# Nanobody design against the NADPH oxidase activator PB1 domain

The target was the PB1 domain of the NADPH oxidase activator from *Dictyostelium discoideum*.

Target sequence: KITLKVFYKDRRLIQIPVPCNLSTFIQKIELKFEITISDKFSLSFQLDGEENEINSQVQLDKMICMEINEINVKDI

Starting nanobody, numbered sequentially along the chain: EVQLVESGGGLVQAGGSLRLSCAASGSDEPASLSRWYRQAPGKQRELVASIYLDGLTNYVDSVKGRFTISRDNAENTLYLQMNSLKPEDTAVYYCWDRYLGDGIRFYWGQGTQVTVSS

Folding the sequences together gives this model.
């Protein structure tokens, strides 16, 4: 398991399994913040000064592979 | 494009039961999260029950013990079993699905009327 720092209005910690499917990842965020992730939200991480959106399993796997542990959630 | 169609609504006396169905078409994969909402005349739409793909459920307090949400992934159908119905349960009931395939998407059904008479 790994610990992620997730920011949505404030910063909270969640633990995710490795490997983690996208549905489990989204569910943990939703339960922690008591929100529903929809197309009106953006999930992202920073890599090499570039914002990478998390919209698919591939992007989540990339975040984990690159050992990135900070995630932003924003209202669009 | 996913389309959701509710059925099973109708008129029932207090204390009775109804089972709502929501058939989803246009997707090759199950929804990651499914919900029933309801909207009574002159009121805001409210969450009634939710079910995640892993089976985790949640209910608003007013329906706990009386309503059961379930999903048949093979038939791509969401259900709401409503027992011990009360006049206060009268509303249009809507299903809602979220998909995590190519982007995060969600869809609403058209609604089905449930009327509980005393």
């Amino acid at each position: 398991k790994i610990t992620l720092k997730v920011f949505y209005k404030d910063r909270r910690l969640i633990q995710i399994p490795v490997p983690c499917n996208l549905s489990t990842f989204i569910q943990k965020i939703e339960l922690k913040f008591e929100i529903t992730i929809s197309d009106k939200f953006s999930l992202s991480f920073q890599l090499d000064g570039e914002e990478n959106e998390i919209n698919s399993q591939v992007q989540l796997d990339k975040m984990i592979c690159m050992e990135i542990n900070e995630i932003n959630v924003k209202d669009i | 494009e996913v389309q959701l169609v509710e059925s099973g609504g109708g008129l029932v006396q207090a204390g009775g039961s109804l089972r709502l169905s929501c058939a989803a078409s246009g997707s090759d994969e199950p929804a990651s999260l499914s919900r029933w909402y309801r909207q009574a005349p002159g009121k805001q739409r409210e969450l009634v029950a939710s079910i995640y793909l892993d089976g985790l459920t949640n209910y608003v307090d007013s329906v706990k013990g009386r309503f059961t949400i379930s999903r048949d992934n093979a038939e791509n159908t969401l259900y709401l079993q409503m027992n011990s119905l009360k006049p206060e349960d009268t509303a249009v009931y809507y299903c809602w699905d979220r998909y995590l395939g190519d982007g995060i998407r969600f869809y609403w059904g058209q609604g089905t009327q449930v009327t509980v008479s005393s």

All structures and effects on binding described here were computational predictions, and none was confirmed by experiment.

## Design 1: Isoleucine 104 to histidine

When isoleucine 104 was swapped to histidine, predicted binding was essentially unaffected. In the binder's CDR3 loop, Ile104 had rested against target Ser38, whereas histidine lay against target Asn55. Binder Asp102 gained a backbone-to-backbone hydrogen bond with that asparagine, but binder Trp96 lost its contact with target Thr36. These changes may have cancelled out, and the starting sequence remained the working design.

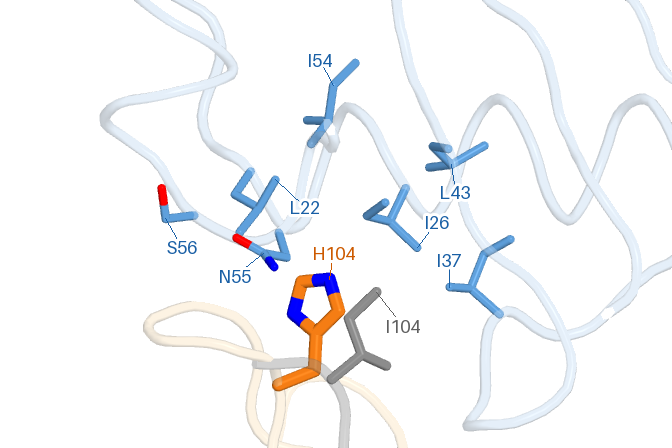
Isoleucine 104 (gray) to histidine (orange), with target residues in blue, including Leu22, Ile37 and Asn55. The close-ups each come from a single predicted structure, whose polar contacts are dashed; only those that persist from model to model count as bonds in the text.

## Design 2: Arginine 35 to leucine

For this binder, arginine 35 to leucine was predicted to be about neutral. Arg35, in CDR1, had both packed against and hydrogen-bonded to target Thr36, which the shorter leucine only grazed. Binder Ile104 meanwhile picked up target Asn55. Either that compensated or the arginine had contributed little overall. The swap was not kept.

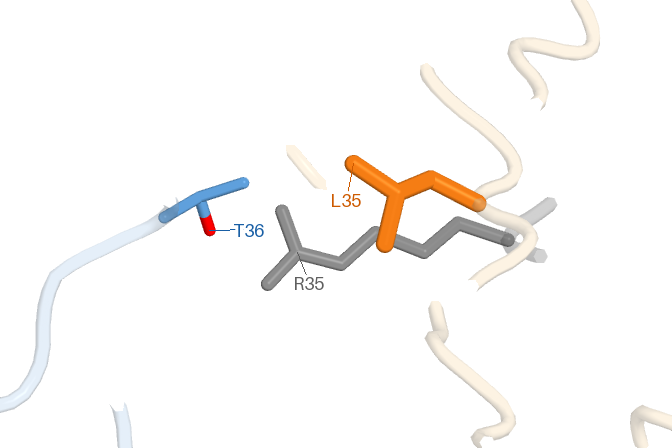
Arginine 35 to leucine, beside target Thr36.

## Design 3: Leucine 100 to phenylalanine

What leucine 100 to phenylalanine produced was weaker predicted binding. Leu100, in CDR3, had nestled against Leu22 and Ser23 on a target helix. The variant could not be placed reliably, so its contacts were unknown, but a rigid aromatic ring may have been too bulky for the space. Leu100 stayed.

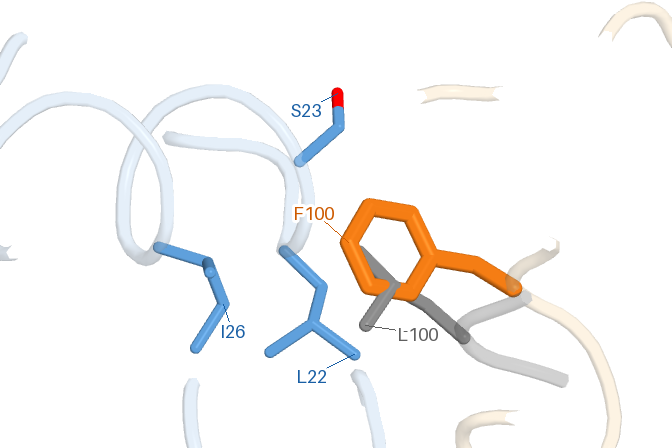
Leucine 100 to phenylalanine, with target Leu22, Ser23 and Ile26.

## Design 4: Leucine 33 to phenylalanine

As for leucine 33 to phenylalanine, the nanobody was modelled to bind more loosely. Leu33, in CDR1, had only brushed target Glu30 and Thr36, and the variant's position on the target was uncertain. Light contact does not guarantee spare room, and the ring might have crowded the interface or disturbed the loop. Leu33 was retained.

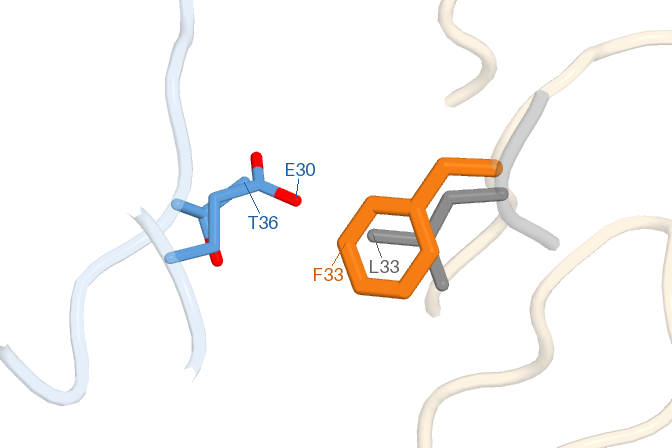
Leucine 33 to phenylalanine, near target Glu30 and Thr36.

## Design 5: Phenylalanine 106 to aspartate

On swapping phenylalanine 106 to aspartate, predicted binding suffered. This CDR3 ring had lain against Ser38 and Asp39 in a target loop. No dependable arrangement emerged for the variant, though losing that packing while bringing a negative charge toward Asp39 was a plausible cause. The swap was dropped.

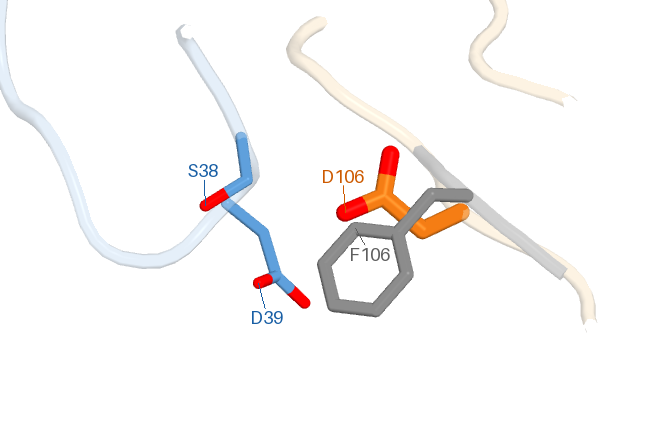
Phenylalanine 106 to aspartate, laid onto the earlier design's pose, with target Ser38 and Asp39.

## Design 6: Phenylalanine 106 to lysine

In this binder, phenylalanine 106 to lysine helped predicted binding. In place of the ring's packing against target Ser38 and Asp39, lysine formed a salt bridge with Asp39, although it also approached the like charge of target Lys40. Elsewhere, binder Tyr52 gained packing against target Glu30. The gains apparently outweighed any repulsion, and Lys106 entered the working design.

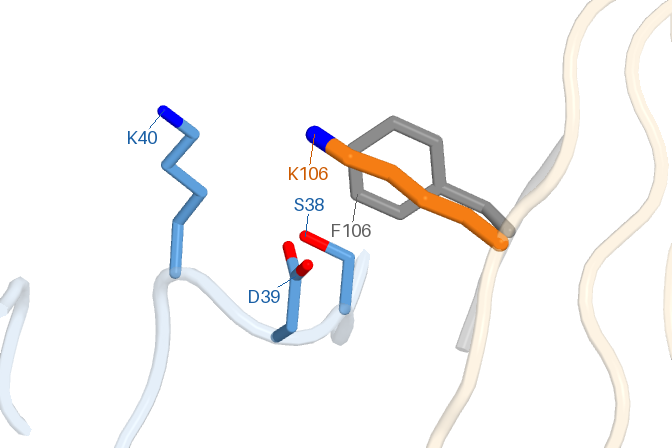
Phenylalanine 106 to lysine, with target Ser38, Asp39 and Lys40.

## Design 7: Tyrosine 52 to leucine

Tyrosine 52 to leucine produced far weaker computed binding. Tyr52, in CDR2, had lain against Gln27 and Glu30 on the target helix and hydrogen-bonded to Glu30. The variant had no trustworthy placement, perhaps because leucine offered neither the broad ring nor the hydroxyl. Tyr52 stayed.

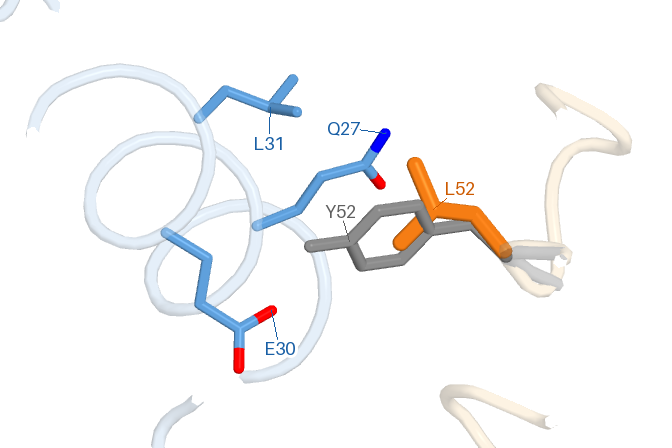
Tyrosine 52 to leucine, superimposed on the earlier design's pose, with target Gln27, Glu30 and Leu31.

## Design 8: Aspartate 54 to leucine

With aspartate 54 swapped to leucine, the nanobody was expected to bind much more loosely. Asp54, in CDR2, had hydrogen-bonded to target Gln27. The new complex was too uncertain to interpret, but leucine's side chain cannot form such a bond, which probably contributed to the loss. Asp54 was kept.

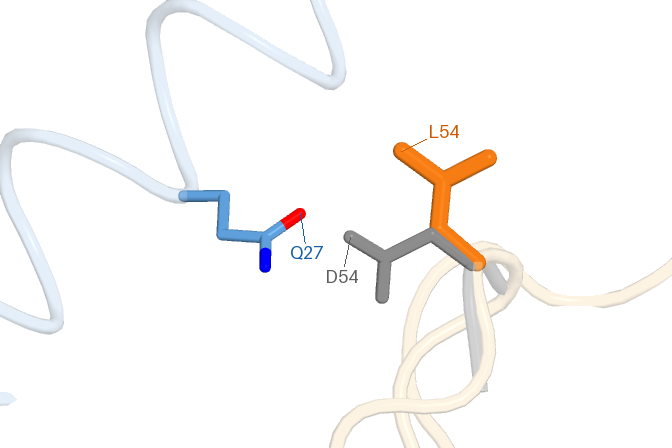
Aspartate 54 to leucine, laid onto the earlier design's pose, beside target Gln27.

## Design 9: Lysine 106 to valine

When lysine 106 was swapped to valine, predicted binding improved. The salt bridge to target Asp39 disappeared, but so did the like-charge approach to target Lys40. Valine sat against target Ser38, and binder Ile104 gained contact with Asp39. Compact packing may have suited this loop better than a charge, which would attract one of these neighbours while repelling the other. Val106 was carried forward.

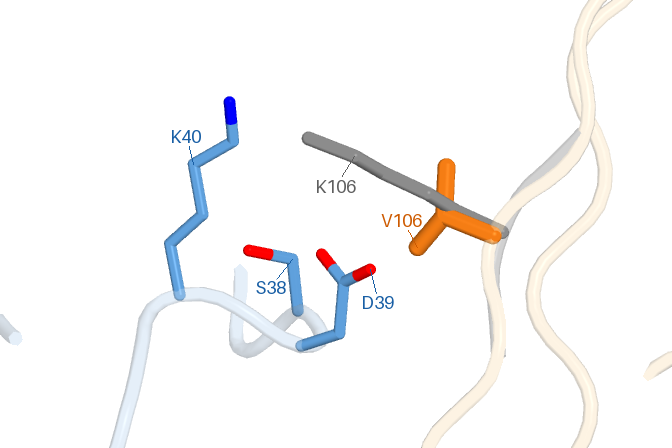
Lysine 106 to valine, with target Ser38, Asp39 and Lys40.

## Design 10: Tyrosine 52 to glycine

For this binder, tyrosine 52 to glycine greatly hindered modelled binding. Glycine made no lasting contact to replace those of tyrosine with target Gln27 and Glu30. Binder Leu56 also lost target Leu31, and binder Ile104 lost target Asp39, suggesting that the tyrosine helped seat both CDR2 and CDR3. The swap was discarded.

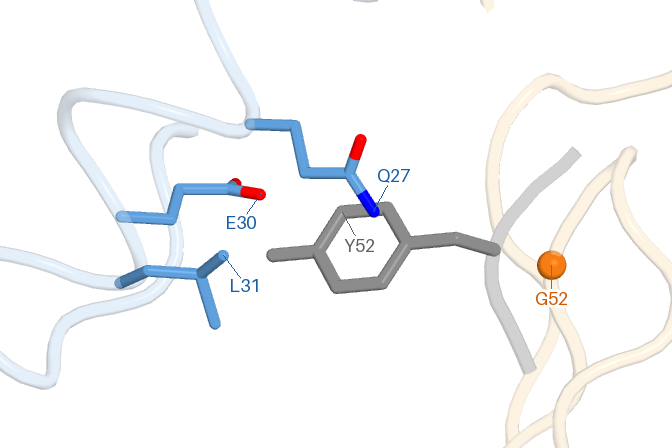
Tyrosine 52 to glycine, with target Gln27, Glu30 and Leu31.

## Design 11: Tyrosine 52 to valine

What tyrosine 52 to valine yielded was much weaker predicted binding. The variant could not be positioned with confidence, and valine presumably lacked the reach and polarity to engage target Gln27 and Glu30 as tyrosine had. Together with leucine and glycine, it suggested that smaller, nonpolar residues were poor substitutes here. Tyr52 remained.

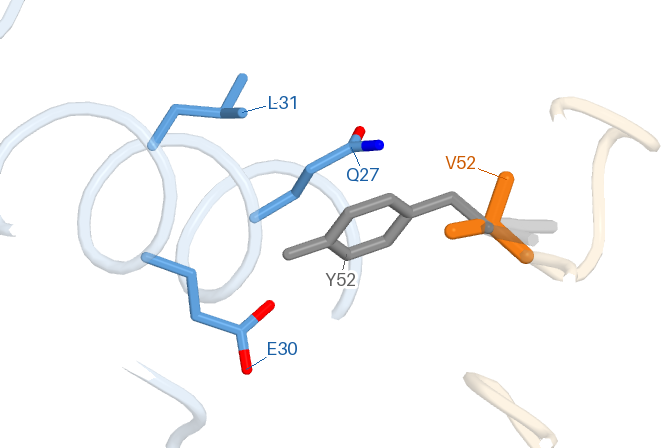
Tyrosine 52 to valine, with target Gln27, Glu30 and Leu31.

## Design 12: Alanine 31 to proline

As for alanine 31 to proline, the variant was predicted to bind much like the working design. Neither residue at this CDR1 position touched the target consistently, and the loop seemed to tolerate proline's stiffer backbone without benefiting from it. Ala31 was left in place.

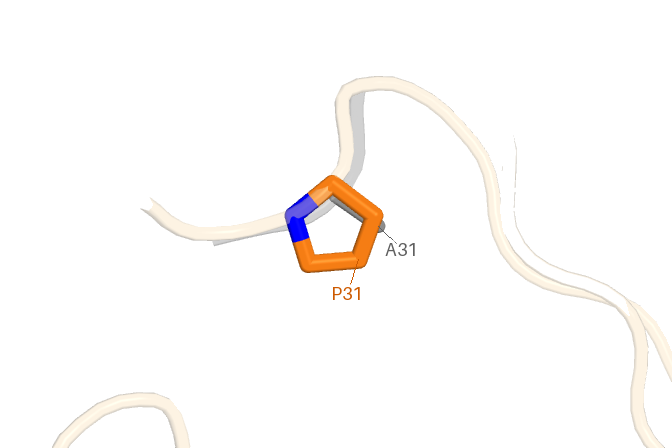
Alanine 31 to proline, with no target residue close enough to be drawn.

## Design 13: Arginine 98 to isoleucine

On swapping arginine 98 to isoleucine, computed binding suffered badly. Arg98, in CDR3, had linked the target's helix and loop through a salt bridge to Glu30 and a hydrogen bond to the backbone of Ile37. The variant's contacts could not be established, but isoleucine's side chain can make neither interaction, a likely reason for the drop. Arg98 was retained.

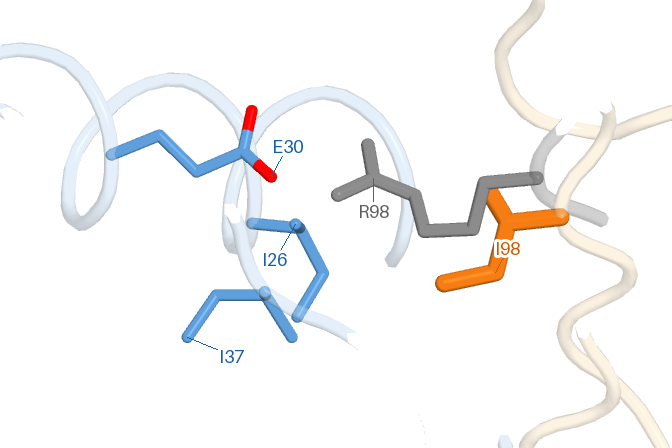
Arginine 98 to isoleucine, with target Ile26, Glu30 and Ile37.

## Design 14: Serine 32 to arginine

In this binder, serine 32 to arginine severely hindered predicted binding. Ser32, in CDR1, had made only glancing contact with target Ser23, and no reliable binding geometry emerged with arginine. The contacts did not explain so large a loss, although a long, charged side chain might not have fitted. Ser32 stayed.

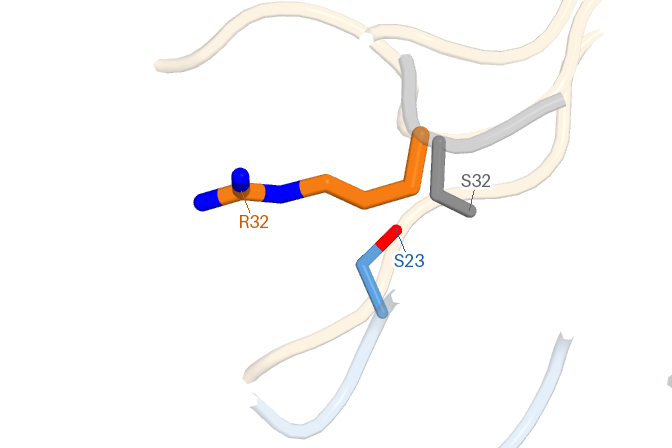
Serine 32 to arginine, near target Ser23.

## Design 15: Arginine 35 to histidine

Arginine 35 to histidine produced tighter predicted binding. Histidine kept the packing against target Thr36 but gave up the hydrogen bond, so the contacts alone did not account for the gain. Perhaps the compact ring fitted more easily than arginine while preserving contact that leucine had nearly lost. His35 joined the working design.

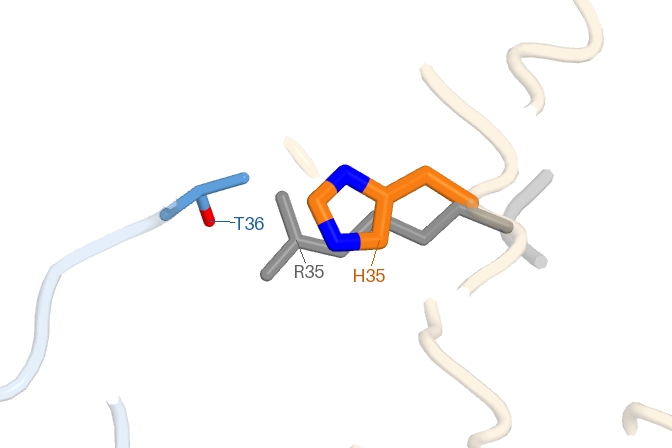
Arginine 35 to histidine, beside target Thr36.

## Design 16: Valine 106 to lysine

With valine 106 swapped to lysine, the nanobody was modelled to bind far more loosely. Valine by now lay against both target Ser38 and Asp39. Lysine restored the salt bridge to Asp39, along with the potentially repulsive approach to target Lys40. This agreed with design 9, now with His35 present, though the contacts left the size of the loss unexplained. Val106 was kept.

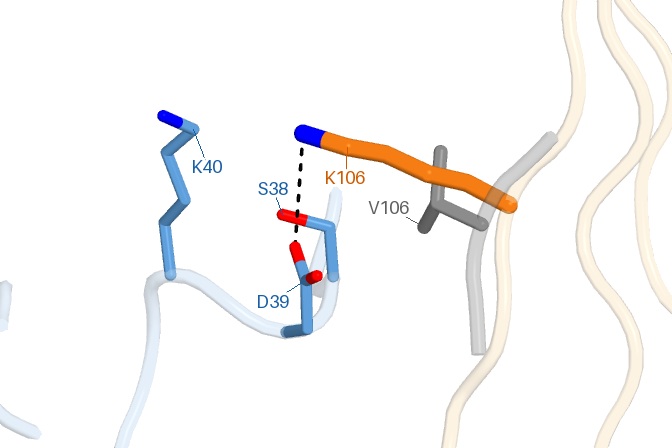
Valine 106 to lysine, with target Ser38, Asp39 and Lys40.

## What the predictions favored

The best overall was design 15, which combined arginine 35 to histidine with phenylalanine 106 to valine. It was predicted to bind far better than the starting nanobody, and its interface was modelled with confidence.

Final sequence: EVQLVESGGGLVQAGGSLRLSCAASGSDEPASLSHWYRQAPGKQRELVASIYLDGLTNYVDSVKGRFTISRDNAENTLYLQMNSLKPEDTAVYYCWDRYLGDGIRVYWGQGTQVTVSS

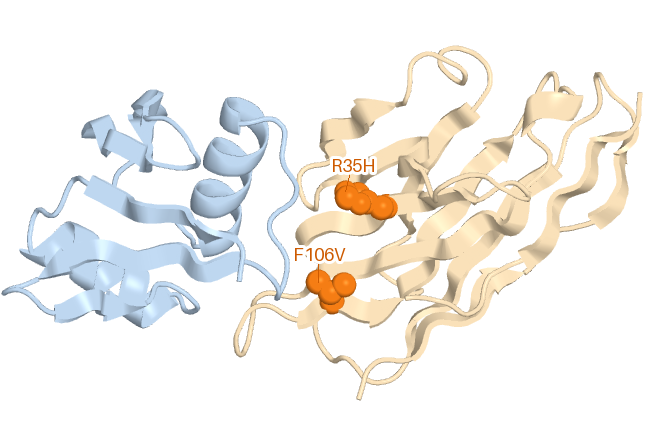
The final complex, with the target pale blue, the binder pale orange, and the changed side chains, His35 and Val106, as orange spheres.

Along the target helix, the predictions favored a hydrogen-bonding aromatic at binder position 52, where tyrosine engaged Gln27 and Glu30, and a hydrogen-bond acceptor at 54 facing Gln27. They also favored arginine at 98, which paired with target Glu30 and reached the Ile37 backbone. Binder Leu100 supplied aliphatic packing against target Leu22, Ser23 and Ile26, while binder Leu56, which was never varied, covered target Leu31.

Along the target loop, they favored packing by moderately sized side chains: histidine at 35 against Thr36, which the untested binder Trp96 also touched, and valine at 106 against Ser38 and Asp39. Binder Ile104 shared that last patch, although histidine had served about equally well in the starting nanobody.

The predictions argued against smaller nonpolar residues at binder position 52, hydrophobic replacements at 54 and 98, and added bulk at 32, 33 and 100. At 106 they disfavored aspartate, and although lysine improved on phenylalanine, valine did better still without any salt bridge.